Researcher: The target is thioredoxin from Oscillatoriales: MTANPIDLTTESFKSEVIESTDPVLVDFFAPWCGPCRVMNPLVATIAQDYAGVLKVAKLNVDDAPAIASQYKITAIPSLLVFRNGEVIEHLPGLISQAKLKERLQSLGLAPTALV
The starting binder is a nanobody, numbered sequentially along its chain: QVQLQESGGGLVQAGGSLRLSCAASGGTSSIITMAWFRQAPGKAREFAAGINDGGSRTDYEDSVKGRFTISRDNAKNTMYLQMNSLKPEDTAVYYCAATNLVLWRLRGSESDLDYWGKGTQVTVSS

Modelled complex:
């Protein structure tokens, strides 16, 4: 199974995020957003490094404005961590890989791959 | 360190016009989003207008739509607010604000704005 970020839709958000048995990291983005594109390789790396313990997904806010509004997304990119259907972390703006792994560690999440 | 300085405030009669400027200095290459907020006496500070780094996306508080125009000149690191058809209820301290964040929604974003000017008074007499 590949560990690529899941592309979410308005229709899949509930089943893929809210009803997920794993914690879910969601990248709220827009295609026109330059910093959002800078974030893409980080999000892909996190999906690989945390395969099996953290689901990684992306939501285009222009395609799902009601969901973005529900979670009060104003800045993009924004990374939200969901656990048991609830937001447990909200990280607006660019973040380094090291800092994001630090925040995930504080939530009890560790990479599955050995270097 | 980014610093923002407003200018152009003053006293004007109802129906008149005023142009506010916000000059940015220091690390200004990191500024992406800019906005104007205003605070009327005894009221909370509220969003008036916002603009993205390229100027192609703007938003306005409903009561100023059609009367206020936000613009920016990135070569001069300056944002403007052209205020036309001014009303006594437009009386407020007007604040320039900025962030290095891209904002999907410009209004509702006060907590995302990292840099604030000291404000300029606009008074509209009846």
């Amino acid at each position: 199974m590949t560990a690529n970020p899941i592309d979410l839709t308005t229709e899949s958000f509930k089943s893929e995020v809210i009803e997920s048995t794993d914690p879910v990291l969601v990248d709220f983005f827009a295609p026109w957003c330059g910093p959002c594109r800078v974030m893409n390789p980080l999000v892909a790396t996190i999906a690989q490094d945390y395969a099996g313990v953290l689901k990684v997904a992306k939501l285009n806010v222009d395609d799902a404005p009601a969901i973005a509004s529900q979670y009060k997304i104003t800045a993009i990119p924004s990374l939200l961590v969901f656990r048991n259907g609830e937001v447990i972390e909200h990280l607006p703006g660019l973040i380094s890989q090291a800092k994001l792994k630090e925040r995930l560690q504080s939530l009890g999440l560790a990479p599955t791959a050995l270097v | 360190q980014v610093q923002l300085q407003e200018s152009g405030g003053g006293l004007v009669q109802a129906g008149g016009s005023l142009r506010l400027s916000c000059a940015a200095s220091g690390g200004t290459s990191s500024i992406i989003t800019m906005a104007w907020f205003r605070q009327a006496p005894g009221k909370a500070r509220e969003f008036a207008a916002g603009i993205n780094d390229g100027g192609s996306r703007t938003d306005y508080e409903d009561s100023v739509k059609g009367r206020f125009t936000i613009s920016r000149d990135n070569a001069k690191n300056t944002m403007y607010l052209q205020m036309n058809s001014l009303k006594p209820e437009d009386t407020a301290v007007y604040y320039c604000a900025a962030t290095n964040l891209v904002l999907w929604r410009l209004r509702g974003s006060e907590s995302d704005l990292d840099y604030w000017g000291k404000g300029t008074q606009v008074t509209v007499s009846s």
Where do they meet?

Modeller: Mostly through the binder's CDR3, which lies against the target's W32, C33 and P35, its T74–I76 loop, and the stretch from V61 to S69. All structures and outcomes here are computed, and none has been tested experimentally.

Researcher: The binder's G108 grazes the target's T74, and D112 hydrogen-bonds to it. Evaluate G108H with D112S: better, worse or equivalent?

Modeller: Equivalent, by prediction, so the baseline stays. H108 makes no lasting contact and S112 keeps the hydrogen bond, which apparently needs no negative charge.

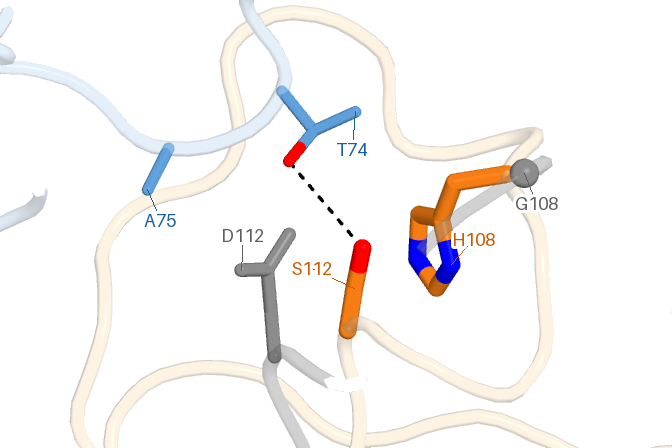
D112S and G108H near target T74 and A75, with old side chains gray, new ones orange and target residues blue. Throughout, dashed lines are the polar contacts of just the one model drawn; the discussion ignores those that don't recur across predictions.

Researcher: L101 and L103 rest on the target's A75. V102 packs against W32, C33, P35 and I76, and shares a backbone hydrogen bond with I76. What do L101F, V102R and L103Q do to binding?

Modeller: They greatly weaken predicted binding, leaving no reliable pose. A long, charged arginine may suit that nonpolar patch poorly, though any of the three could contribute.

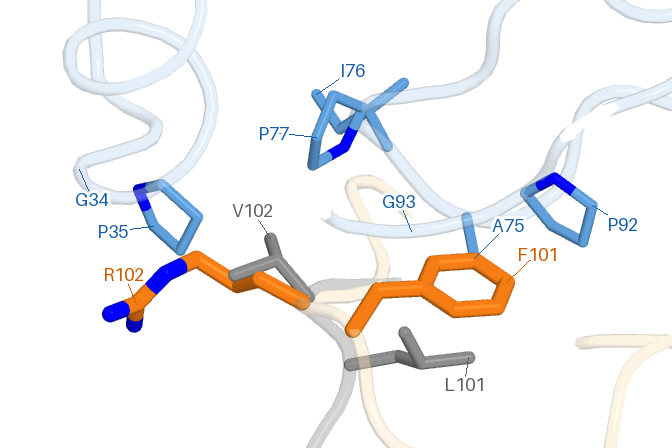
V102R and L101F near target P35, A75, I76 and P92.

Researcher: L101 touches A75, while L113 has no stable target contact. True or false: L101F with L113Y would favor binding.

Modeller: True, as modelled, and this becomes the baseline. F101 reaches the target's G93 as well as A75, and D112 now packs against T74. Y113 stays out of contact, so the ring's wider coverage is the likelier cause, though the mutations come together.

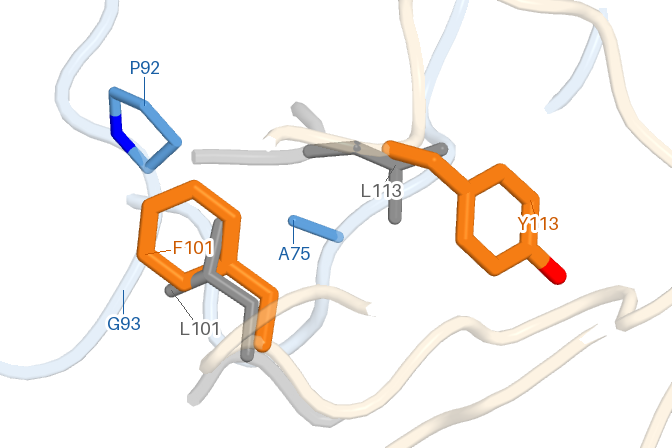
L101F and L113Y, with target A75, P92 and G93.

Researcher: D112 both packs against and hydrogen-bonds to T74. Would the nanobody bind better or worse after D112N?

Modeller: Better, the prediction says, and we keep it. The neutral amide retains the packing, but its hydrogen bond goes, as does one from the binder's R105 to S69. These contacts don't explain the gain.

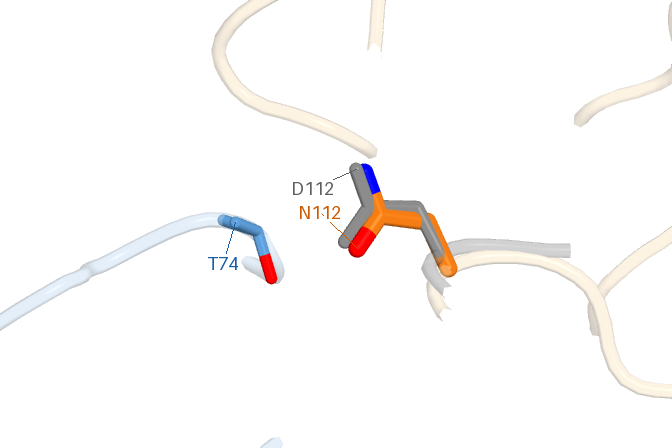
D112N beside target T74.

Researcher: S29 is out of contact, F101 now covers A75, P92 and G93, and V102 sits among W32, C33, P35 and I76. Consider S29F, F101K and V102S. Do they raise, lower or preserve binding?

Modeller: They lower predicted binding sharply. F29 finds no partner, K101 touches only A75, and S102 keeps just P35 and the backbone bond. N112 also leaves T74. Lost nonpolar packing is the probable cost.

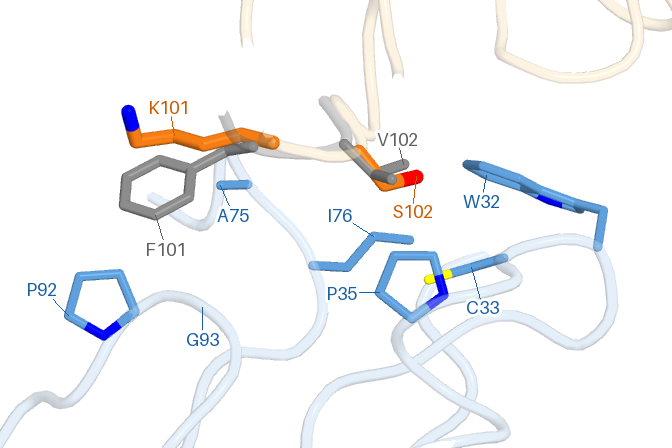
V102S and F101K near target W32, P35, I76 and P92.

Researcher: F101 spans A75, P92 and G93, and N112 leans on T74. Would F101M with N112K make the binder better?

Modeller: Probably not; it looks far worse in the model. M101 loses G93. K112 keeps the packing and hydrogen-bonds to T74, and R105 regains S69, so extra hydrogen bonds seem no guarantee of improvement.

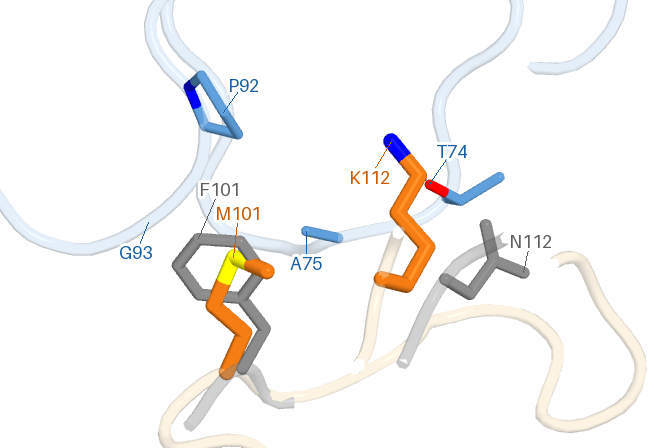
F101M and N112K near target T74, A75, P92 and G93.

Researcher: R57, in CDR2, packs against the target's W32. W104 contacts V61, P65, A68 and I76, and hydrogen-bonds to D62 and, backbone to backbone, T74. Evaluate R57K with W104I.

Modeller: A much worse binder, by prediction. K57 only brushes W32, and N112 loses T74. I104 touches V61, I73, T74 and I76 and keeps the backbone bond, but loses P65, A68 and D62. Isoleucine lacks tryptophan's reach and ring NH, which may explain part of the drop.

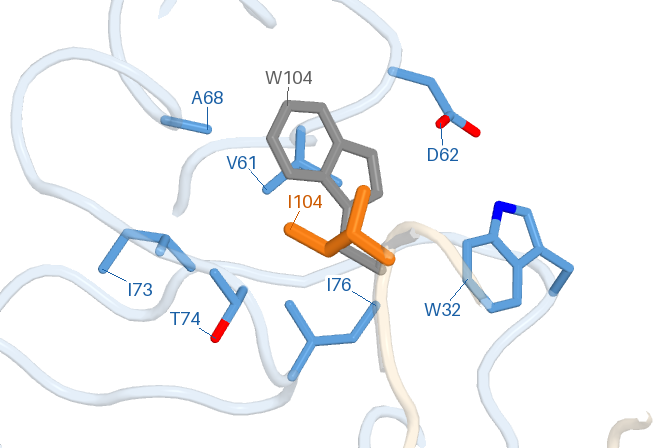
W104I among target V61, D62, A68, I73 and I76.

Researcher: With R57 lying against W32, what does R57W alone do?

Modeller: It weakens computed binding greatly. W57 still meets W32, but W104 loses its hydrogen bond to D62. The bulky ring may disturb that neighboring contact.

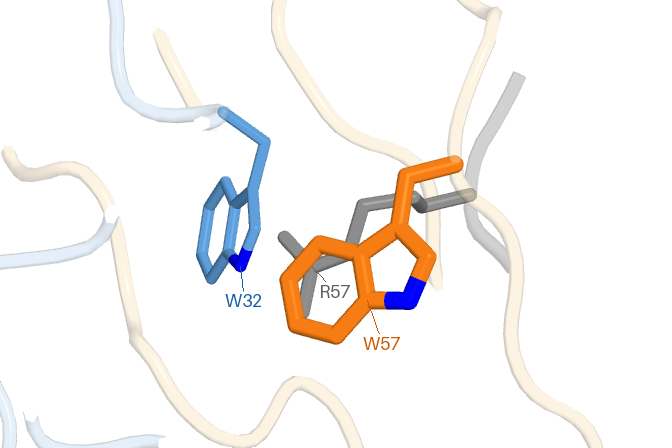
R57W beside target W32.

Researcher: V102 occupies the patch by W32 and I76, L103 skims W32, T74 and A75, and N112 touches T74. True or false: V102I, L103F and N112L would favor binding.

Modeller: False; they are predicted to disfavor it heavily, and no trustworthy pose emerges. Larger side chains at 102 and 103 might crowd the loop.

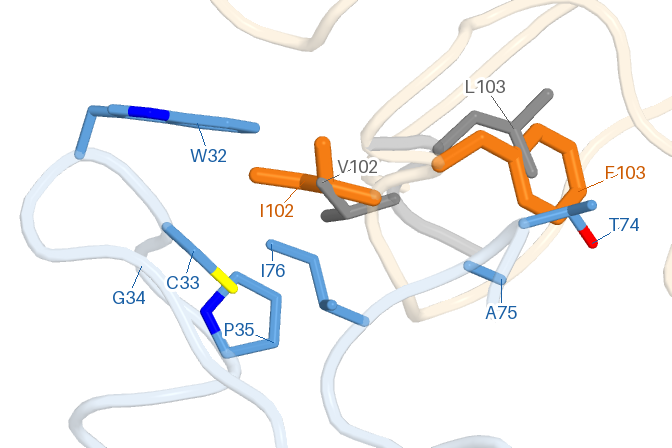
V102I and L103F near target W32, P35, A75 and I76.

Researcher: The binder's I32 and R107 lack steady contacts, while V102 touches W32, C33, P35 and I76. Better or worse after I32L, V102T and R107K?

Modeller: Better in the model, and all three enter the baseline. T102, shaped much like valine, keeps W32, C33, I76 and the backbone bond. It gives up P35, which L32 now grazes, and K107 stays out of contact. The source of the gain is unclear.

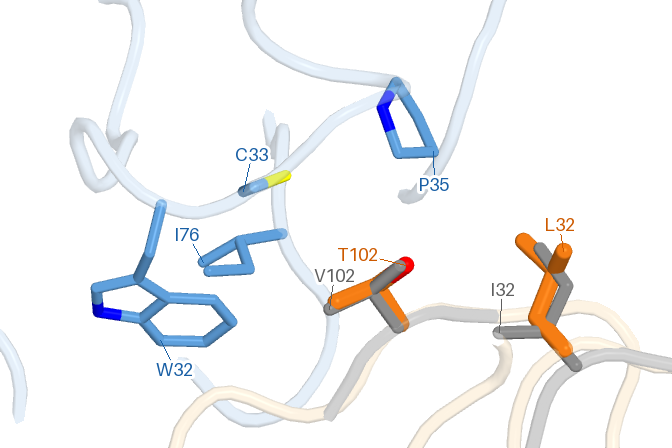
V102T and I32L near target W32, C33, P35 and I76.

Researcher: R57 meets W32, F101 covers A75, P92 and G93, and L103 lightly touches W32 and T74–I76. Consider R57I, F101M and L103S. Is binding raised, lowered or preserved?

Modeller: Lowered a long way, by prediction, with no dependable pose. Trimming three interface side chains together may remove too much support.

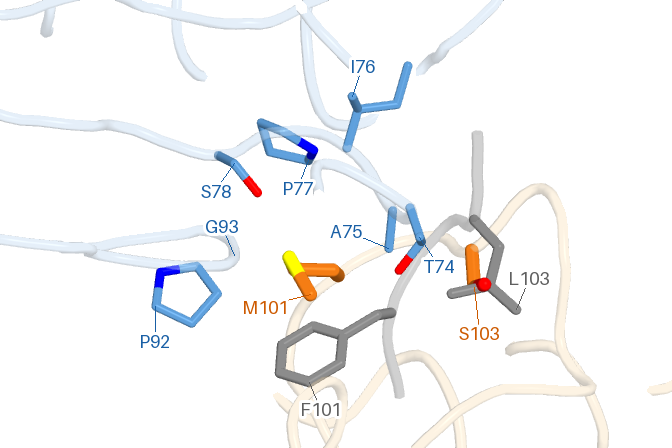
F101M and L103S near target T74, A75, P92 and G93.

Researcher: Would F101M by itself, at that same A75, P92 and G93 surface, make the binder better?

Modeller: Probably not; it is predicted to be worse. M101 holds A75 and P92 but misses G93. A flat ring likely covers this surface better than a flexible chain. The drop is smaller than when N112K accompanied it on an earlier baseline, hinting that the lysine hurt too.

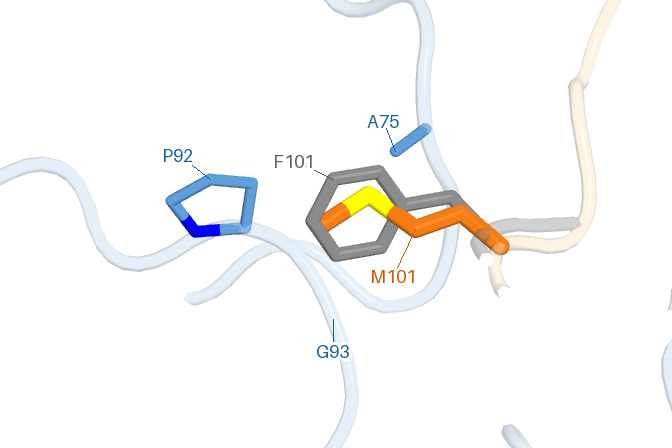
F101M beside target A75, P92 and G93.

Researcher: F101 lies over P92 and G93, L103 brushes T74–I76, and W104 reaches V61, D62 and P65. Evaluate F101R, L103Y and W104R.

Modeller: A far worse predicted binder, without a credible pose. Two charges replace aromatic rings on largely nonpolar surfaces, plausibly a heavy cost even with D62 nearby.

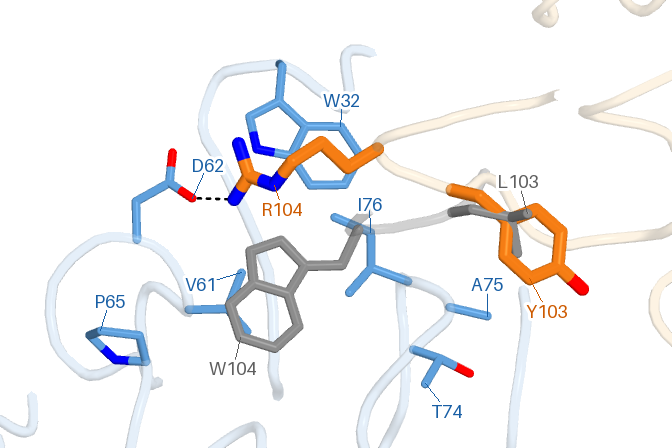
W104R and L103Y near target V61, D62, T74 and I76.

Researcher: L103 only skims the target, as does R105 at P65 and S69. What do L103G and R105N do?

Modeller: They severely weaken modelled binding, and the pose becomes uncertain. Such light contacts hardly explain it; perhaps glycine loosens the loop.

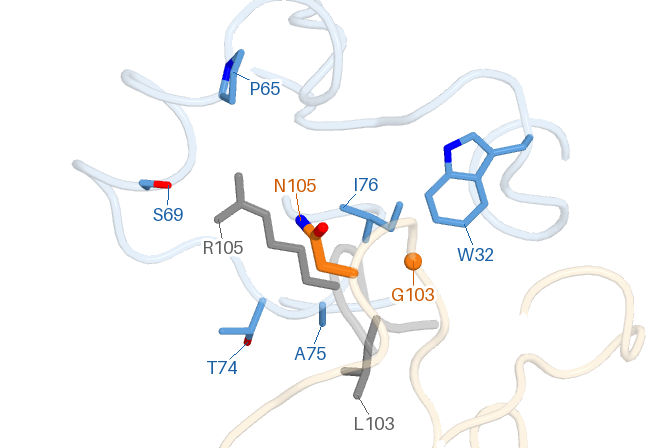
L103G and R105N laid onto the baseline's pose, near target P65, S69 and A75.

Researcher: T102 contacts W32, C33 and I76, W104 sits between V61 and I76, and R105 grazes P65 and S69. True or false: T102F, W104F and R105Q would favor binding.

Modeller: False; predicted binding falls steeply, with no convincing pose. Phenylalanine may be too large at 102, and at 104 it cannot hydrogen-bond to D62.

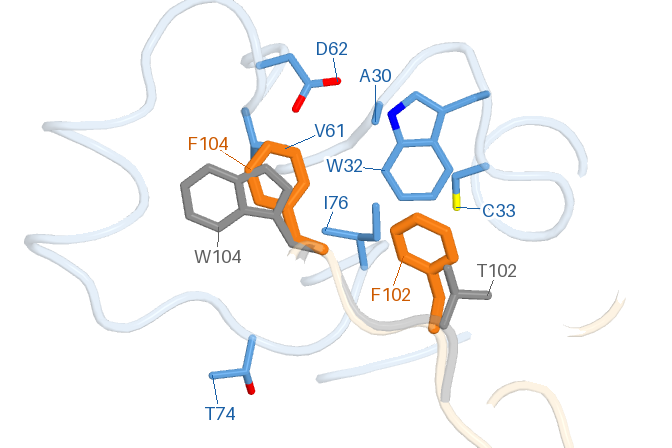
W104F and T102F laid onto the baseline's pose, near target W32, D62 and I76.

Researcher: L103 makes only glancing contact with W32 and T74–I76. Better or worse after L103Y alone?

Modeller: Much worse, the model suggests. Y103 packs against T74 and A75, while N112 loses T74. The ring may displace its neighbor, so more contact at one position need not help overall.

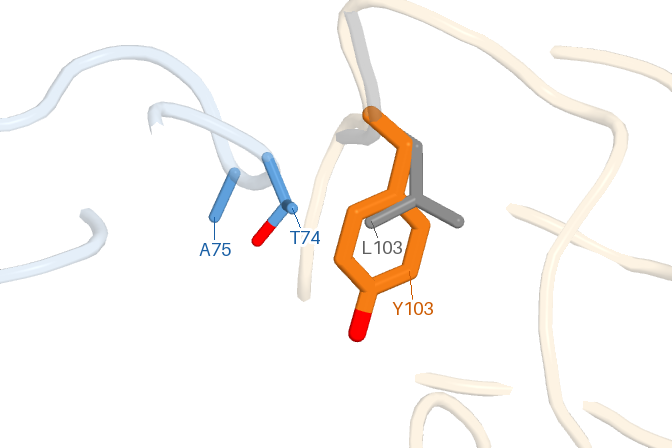
L103Y beside target T74 and A75.

Researcher: N52 is out of contact, F101 covers A75, P92 and G93, and T102 meets W32, C33 and I76. Consider N52S, F101L and T102S. Do they raise, lower or preserve binding?

Modeller: They lower it greatly, by prediction. S52 finds no partner, L101 keeps only A75, and S102 only I76, backbone bond included. Losing the ring and threonine's methyl probably thins the packing.

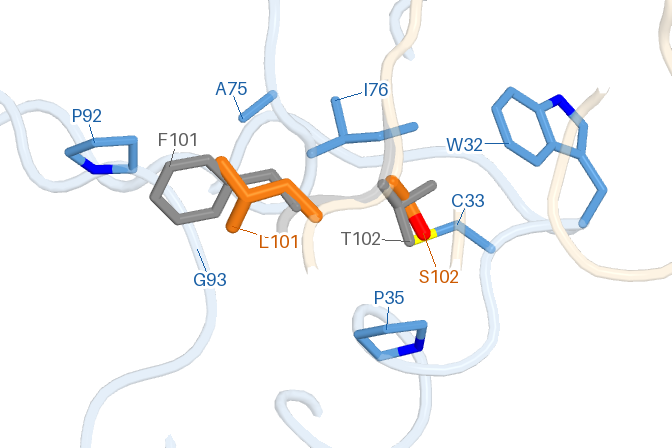
T102S and F101L near target W32, C33, I76 and P92.

Researcher: F101 rests on A75, P92 and G93, T102 on W32, C33 and I76, and L103 brushes T74–I76. Would F101M, T102I and L103E make the binder better?

Modeller: Probably not; the prediction is far worse and gives no secure pose. Methionine already hurts alone, and extra bulk at 102 or a charge at 103 may compound it.

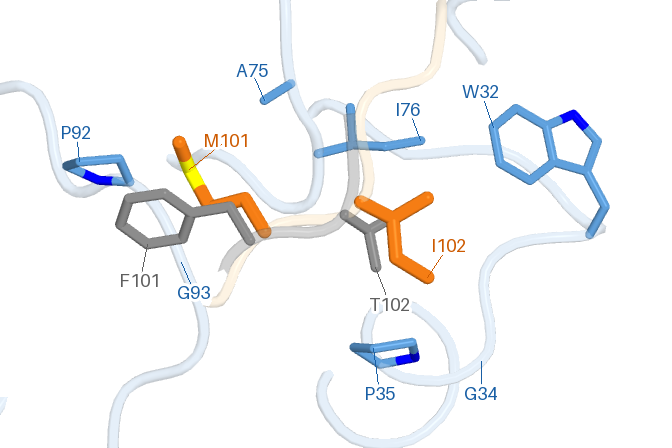
T102I and F101M near target W32, P35, I76 and G93.

Researcher: Which candidate comes out best overall?

Modeller: The one carrying I32L, L101F, V102T, R107K, D112N and L113Y. It is predicted to bind far better than the start, with a confidently modelled interface: QVQLQESGGGLVQAGGSLRLSCAASGGTSSILTMAWFRQAPGKAREFAAGINDGGSRTDYEDSVKGRFTISRDNAKNTMYLQMNSLKPEDTAVYYCAATNFTLWRLKGSESNYDYWGKGTQVTVSS

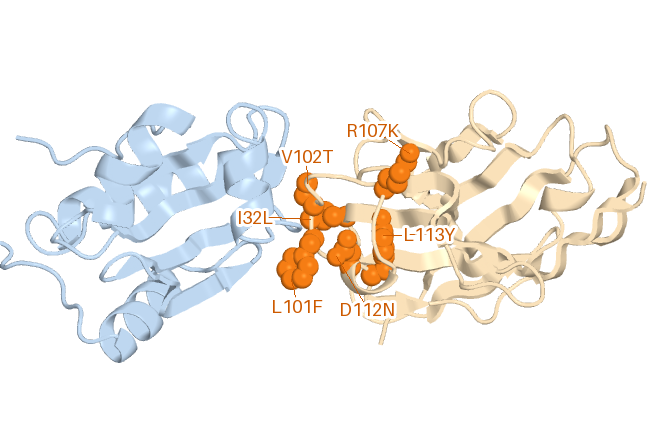
The final complex, with the target pale blue, the binder pale orange and side chains that differ from the start as orange spheres.

Researcher: What does this target want from a binder?

Modeller: The predictions favor a closely fitted CDR3. That means phenylalanine at 101 across the target's A75, P92 and G93, and a small branched residue, threonine or valine, at 102 against W32, C33 and I76. Tryptophan at 104 reaches V61, P65 and A68 and hydrogen-bonds to D62, while the backbone at 102 and 104 pairs with I76 and T74. Around these, they favor arginine at 57 against W32, asparagine at 112 against T74, and leucine at 103 despite its light contact.

Taken singly, tryptophan at 57, tyrosine at 103 and methionine at 101 all reduce predicted binding. Charges at 101 through 104, resizing 102 and replacing W104 also look best avoided, though that evidence comes only from combined mutations.